Client: The target is a serine/threonine protein kinase, possibly just one domain of it.

Target sequence: MQEEKKKIVDIKELGLSGGDFNLPLLSQLAGKEIVIREIRFGEGKFGKYAVVKLDSGEEYRTTSEVIMKQLEKMQQVLQDSMVKARVKKVRNYYILD

Starting minibinder: SRLSNRLDRRIDRLQRRYRGNRDVDLLLIRVRDIVNDAAYKYGPGGEREARREILEKLQKLLDKTDDPTVKAVLRDLMAEARQ

Backbone model:
Amino acid sequence: MQEEKKKIVDIKELGLSGGDFNLPLLSQLAGKEIVIREIRFGEGKFGKYAVVKLDSGEEYRTTSEVIMKQLEKMQQVLQDSMVKARVKKVRNYYILD
Amino acid sequence: SRLSNRLDRRIDRLQRRYRGNRDVDLLLIRVRDIVNDAAYKYGPGGEREARREILEKLQKLLDKTDDPTVKAVLRDLMAEARQ
Repeated sequence: MQEEKKKIVDIKELGLSGGDFNLPLLSQLAGKEIVIREIRFGEGKFGKYAVVKLDSGEEYRTTSEVIMKQLEKMQQVLQDSMVKARVKKVRNYYILD
Repeated sequence: SRLSNRLDRRIDRLQRRYRGNRDVDLLLIRVRDIVNDAAYKYGPGGEREARREILEKLQKLLDKTDDPTVKAVLRDLMAEARQ
């Protein structure tokens, strides 16, 4: 039986520091195609957020529950692949498509 | 939607009024996502449901903060949402 591994998360990875909130918003990439390499989630003063790391190494943050749900669904794929998506603006909201 | 457009304009005004306040800046980014996510979730015909969800989430934020400036901004947004 393989040993179960619980990931140990450093508090810095949760993005509770002010550094994560200096990152640009993912919505600023509206209309662009991105290649997602990594994602991480954190808890901020006003709730959950995510940070998306692109294949370029650039990082962007989002507090959209819609987008964060999409990011959660791609976590397994990101273990051995990158995910290509368009940041799509529909009226006032954003989705990954 | 008419609700989401009205709230978006109010958020813009609040951003200008409280320019330089980091906590208000962070709050308003979150609120804009709450508004936009609700609009997406309920669609064009779901304004009543969107309003209810927005108000519920703003109330939760209001209950969690003890900063009087953040409270004032939240109360302003909730009043706008009720109209």

Consultant: Every structure and outcome here comes from computational prediction, and none from an experiment.

Client: What happens with N5H, L26Y, L27Q and R30H in the binder?

Consultant: This candidate is predicted to be very harmful, so the starting sequence remains the working design. Originally, N5 in helix 1 hydrogen-bonds to the target's N92. In helix 2, L26, L27 and R30 surround the target's F46, and R30 forms a salt bridge with its E65. The candidate has no reliable bound structure. Disturbing three neighbors of one aromatic ring may be too much, but no single change can be blamed.

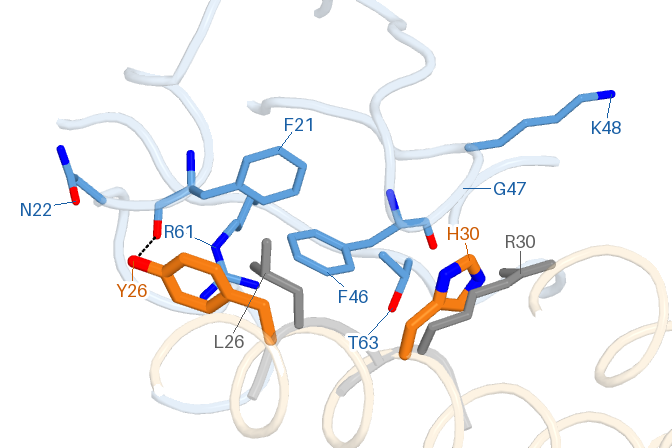
R30H and L26Y near the target's F21, F46 and T63, with old side chains gray, new ones orange and target residues blue. Dashes in these pictures mark polar contacts in a single prediction; the text follows the consensus of the predictions, so the two can differ.

Client: What about R30Q with N36G?

Consultant: The pair is predicted to be very helpful and becomes the working design. Q30 gives up arginine's salt bridge and its hydrogen bond to the target's T63 backbone, resting against F46 and T63 instead. Further along helix 2, G36 loses asparagine's hydrogen bond and most of its packing at the target's N92 and Y93. The binder's D8 takes over from S4 in hydrogen-bonding to N92. Smaller side chains may let the helix settle better, though neither change is tested alone.

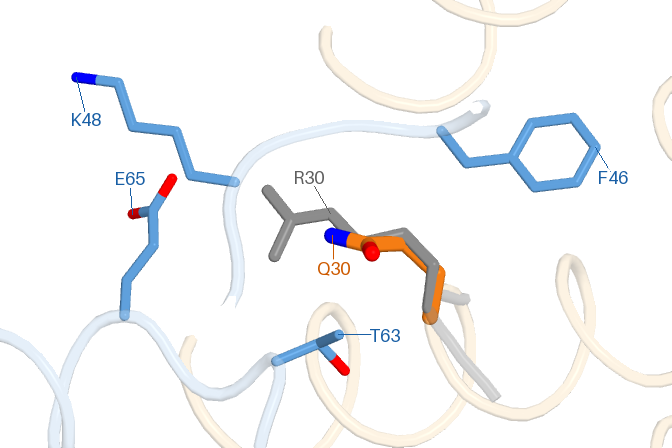
R30Q beside the target's F46, T63 and E65.

Client: And L27I with K41A, both in helix 2?

Consultant: They are predicted to be very harmful and are dropped. I27 meets the target's F46 as leucine does, and neither residue at binder position 41 makes a lasting contact. The binder's Q30 loses its packing on T63, but the contacts hardly explain so large an effect.

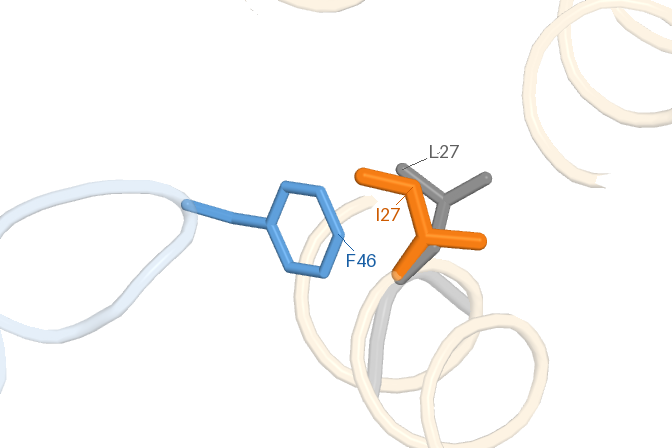
L27I next to the target's F46.

Client: How do S1T, D23S, D33P and A39L fare?

Consultant: The prediction is that they are very harmful, with no dependable bound structure, so none is kept. In the working design, S1 at the binder's tip and A39 in helix 2 only graze the target. D23 pairs with the target's K45, and D33 hydrogen-bonds to its T63 and S64. Proline cannot make those bonds and tends to break helices, which makes it a plausible but unproven culprit.

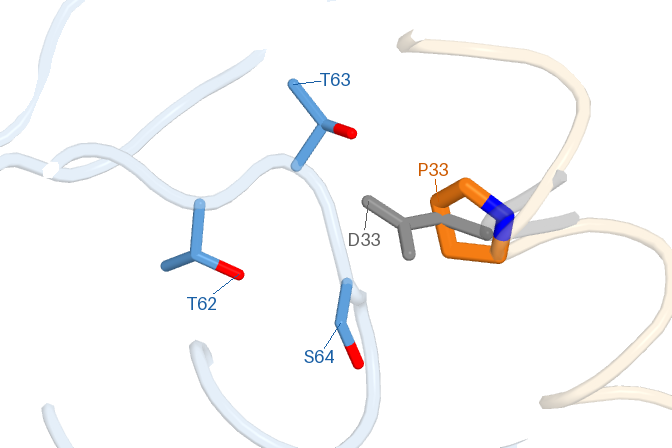
D33P by the target's T62, T63 and S64.

Client: What does A39E do alone?

Consultant: It is predicted to be helpful and joins the working design. Alanine scarcely reaches the target's Y93. Glutamate lies against that ring, hydrogen-bonds to the N92 backbone and forms a salt bridge with R91. Its length and polar tip appear to suit this target loop. The binder's S4 also replaces D8 as a hydrogen-bond partner of N92.

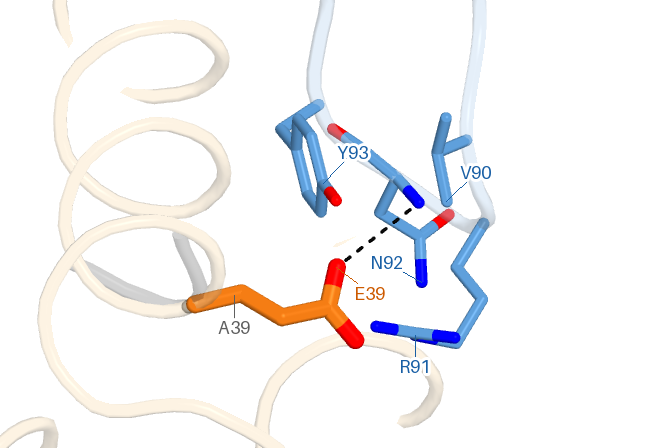
A39E with the target's R91, N92 and Y93.

Client: What about S4A, N5D, D8V and Q30V?

Consultant: Together they are predicted to be helpful, and all four carry forward. In helix 1, A4 loses serine's hydrogen bond but stays against the target's N92, D5 keeps asparagine's bond to it, and V8 packs where aspartate only brushed it. V30 covers F46 and T63 as glutamine did. The binder's E39 trades its R91 salt bridge for more contact with N92. A snugger fit around N92 may explain the gain, but the credit is shared.

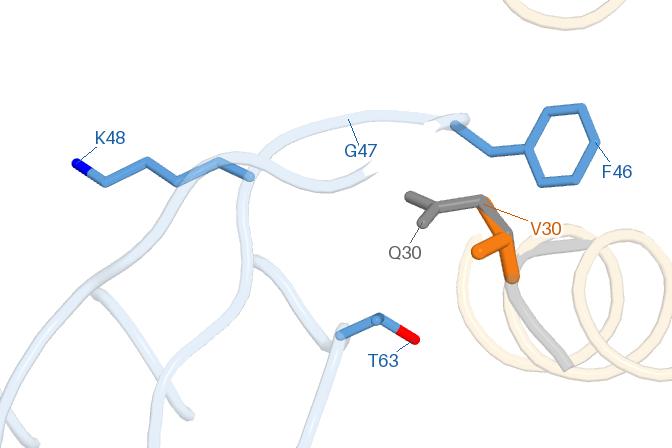
Q30V near the target's F46 and T63.

Client: And V8L with L26Q?

Consultant: These are predicted to be harmless, but with no gain the working design stands. L8 still rests on the target's N92. Q26 keeps leucine's contact with F46, loses F21 and hydrogen-bonds to R61, while the binder's E39 slips off R91. The new polar contact may offset the lost packing.

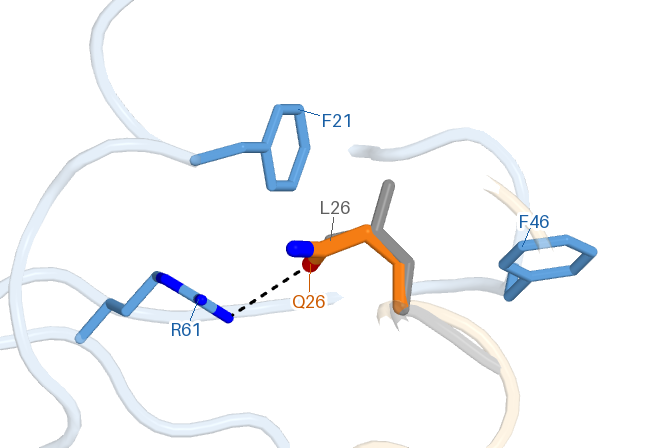
L26Q among the target's F21, F46 and R61.

Client: What comes of D5E and L27M?

Consultant: The predicted effect is neutral, and neither is adopted. E5 loses aspartate's hydrogen bond to the target's N92, suggesting that bond is dispensable. M27 lies against F46 like leucine, as expected of a flexible hydrophobic chain of similar size.

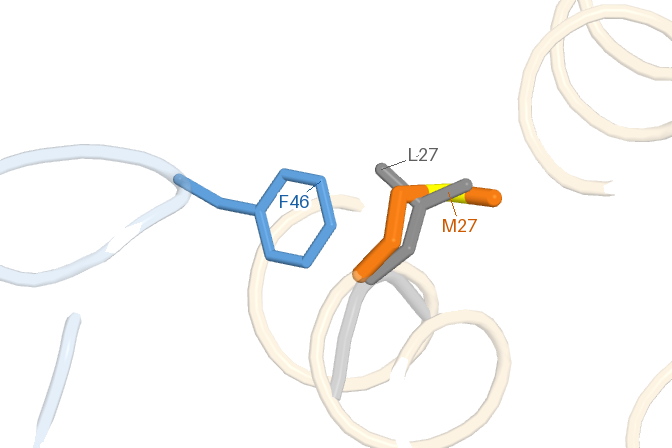
L27M beside the target's F46.

Client: How about V8A, D23Q, D37M and Y40W?

Consultant: This candidate is predicted to be very harmful and is set aside. A8 nearly loses the target's N92, and Q23 has a hydrogen bond to K45 in place of a salt bridge. In helix 2, M37 packs on E65, V66 and K69 but forfeits aspartate's hydrogen bonds to S64 and the E65 backbone. W40 keeps V66 and Y93 but loses I95. The binder's D33 also loses its bond to the T63 backbone. New salt bridges from D5 and E39 to the target's R91 do not compensate. The lost bonds around S64 may matter, although nothing isolates them.

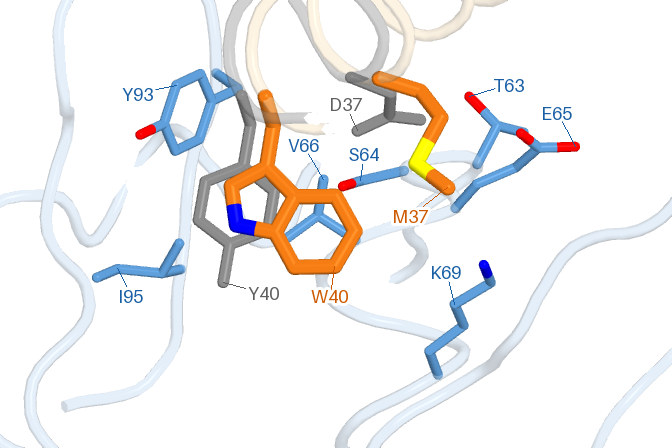
D37M and Y40W near the target's S64, E65, V66, Y93 and I95.

Client: What about L27A, V30I, K57R and V70I?

Consultant: They are predicted to be harmful, so the working design is unchanged. A27 no longer reaches the target's F46, and I70 in helix 4 loses most of valine's contact with it. I30 keeps valine's contacts, and R57 in helix 3 keeps the salt bridge to the target's E65. Thinner packing around F46 is a reasonable explanation, even though the binder's T65 now touches it.

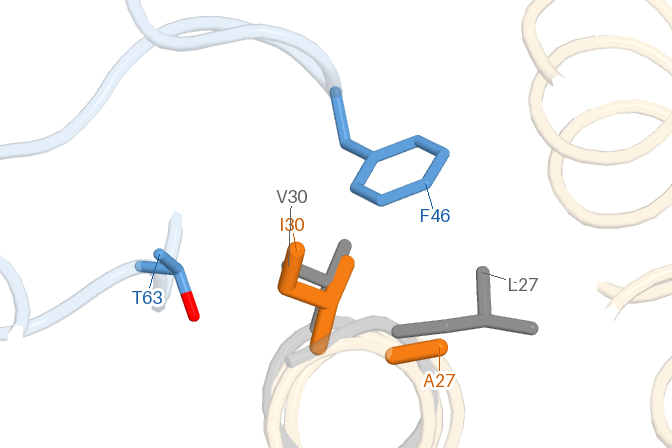
V30I and L27A by the target's F46 and T63.

Client: And E39L by itself?

Consultant: It is predicted to be harmful, and glutamate stays. Leucine only brushes the target's N92, losing both hydrogen bonds and the packing along R91 to Y93. The binder's D5 and V8 lose their N92 contacts too, so glutamate's polar tip seems to help organize this whole corner.

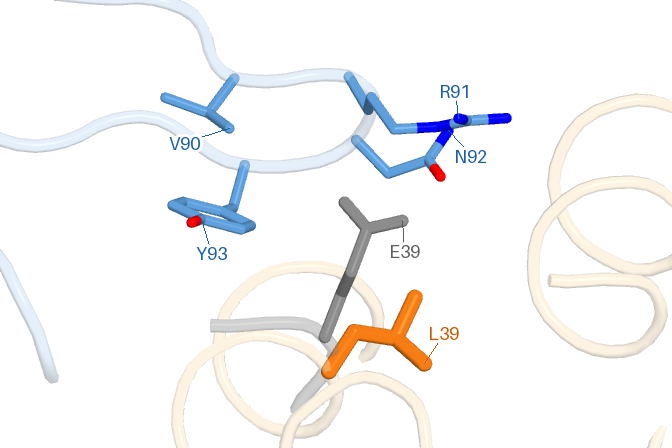
E39L facing the target's R91, N92 and Y93.

Client: What do I29Q and Y40L do?

Consultant: The pair is predicted to be harmless, without earning a place. Q29 in helix 2 keeps isoleucine's contact with the target's L25 and adds a hydrogen bond to R61. L40 covers V66 and Y93 but not I95, so an aromatic ring appears optional here.

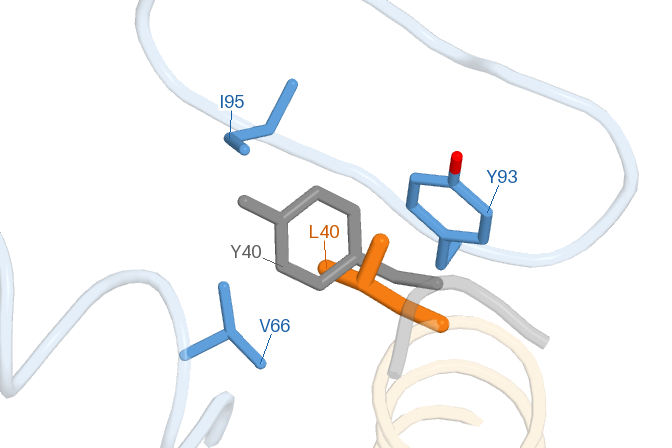
Y40L with the target's V66, Y93 and I95.

Client: How do R13E, V30A, D33S and K41I turn out?

Consultant: They are predicted to make little difference and are not retained. Position 13 in helix 1 has no lasting target contact either way. A30 loses most of its packing on the target's F46 and T63. S33 loses aspartate's backbone hydrogen bonds but still bonds to T63, and I41 gains contact with V66. Either the losses are cheap or the new packing offsets them.

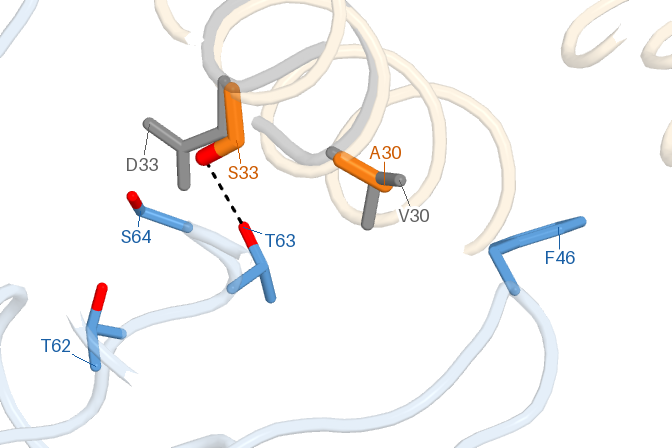
D33S and V30A near the target's F46, T63 and S64.

Client: What about V30Y?

Consultant: It too is predicted to be harmless, and valine stays. Tyrosine keeps the target's F46 and T63 and reaches the backbone of G47 and K48 with hydrogen bonds, while the binder's D33 loses its bond to the T63 backbone. There seems to be room for a ring, but extra contacts bring no net benefit.

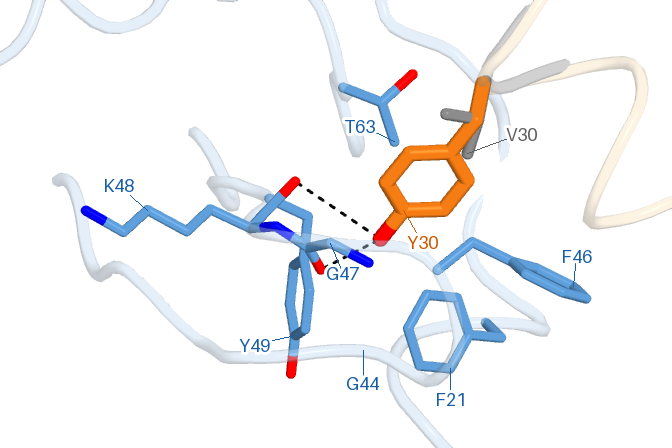
V30Y alongside the target's F46, G47, K48 and T63.

Client: And D5S?

Consultant: The prediction is neutral, so it is not taken up. Serine hydrogen-bonds to the target's N92 just as aspartate does, suggesting the negative charge is unnecessary.

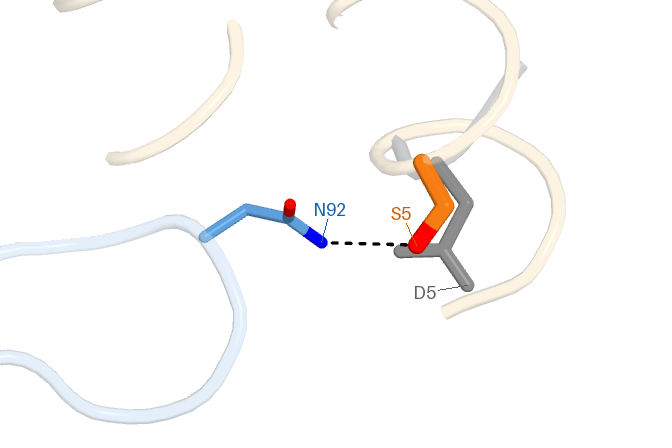
D5S next to the target's N92.

Client: What does K57M do?

Consultant: It is predicted to be harmless, though lysine remains. Methionine loses the salt bridge and hardly meets the target's E65. That charge pair apparently adds little, as is common when water competes for both partners.

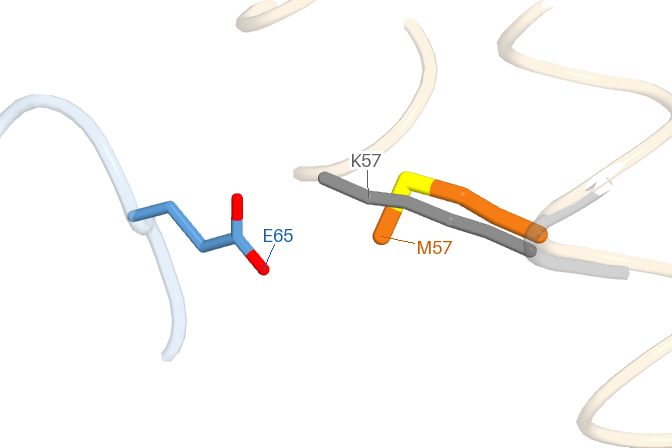
K57M near the target's E65.

Client: How about V30R with E39I?

Consultant: They are predicted to be harmful and are discarded. R30 regains the starting design's bonds to the target's E65 and T63 backbone. I39 loses glutamate's hydrogen bonds and only grazes Y93. The binder's V8 leaves N92, while D5 gains a salt bridge to R91. The resemblance to E39L points toward position 39, but arginine may contribute.

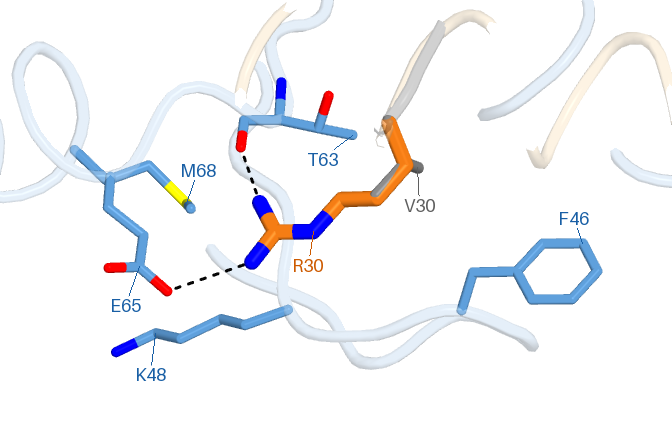
V30R with the target's F46, T63 and E65.

Client: Which design is best overall, and what does this target want?

Consultant: The best carries S4A, N5D, D8V, R30V, N36G and A39E. It is predicted to be far better than the start, with a confidently modelled interface.

Final sequence: SRLADRLVRRIDRLQRRYRGNRDVDLLLIVVRDIVGDAEYKYGPGGEREARREILEKLQKLLDKTDDPTVKAVLRDLMAEARQ

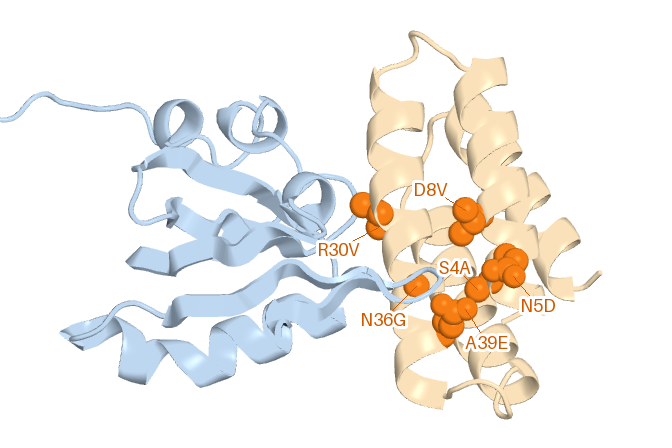
The final complex, with the target pale blue, the binder pale orange and changed side chains as orange spheres.

The predictions favor a binder whose helix 2 spans three target patches. Around F46, they favor hydrophobic packing from binder positions 26, 27, 30, 61 and 70, with leucine or methionine at 27. Position 26 also tolerates glutamine, and 30 accepts uncharged residues from alanine to tyrosine. Along the target's T63 to V66, they favor small hydrogen-bonding side chains, aspartate or serine at 33 and aspartate at 37, with tyrosine or leucine at 40. At the target's R91 to Y93, the clearest preference is glutamate at binder position 39, supported by valine or leucine at 8, in designs with glycine at 36.

The predictions argue against hydrophobic replacements for E39. Less certainly, since the changes come in groups, they disfavor proline at 33, thinning the packing around F46, and losing D37's hydrogen bonds or D23's pairing with the target's K45. Salt bridges to the target's E65 appear optional, and more contacts alone do not make a better predicted binder.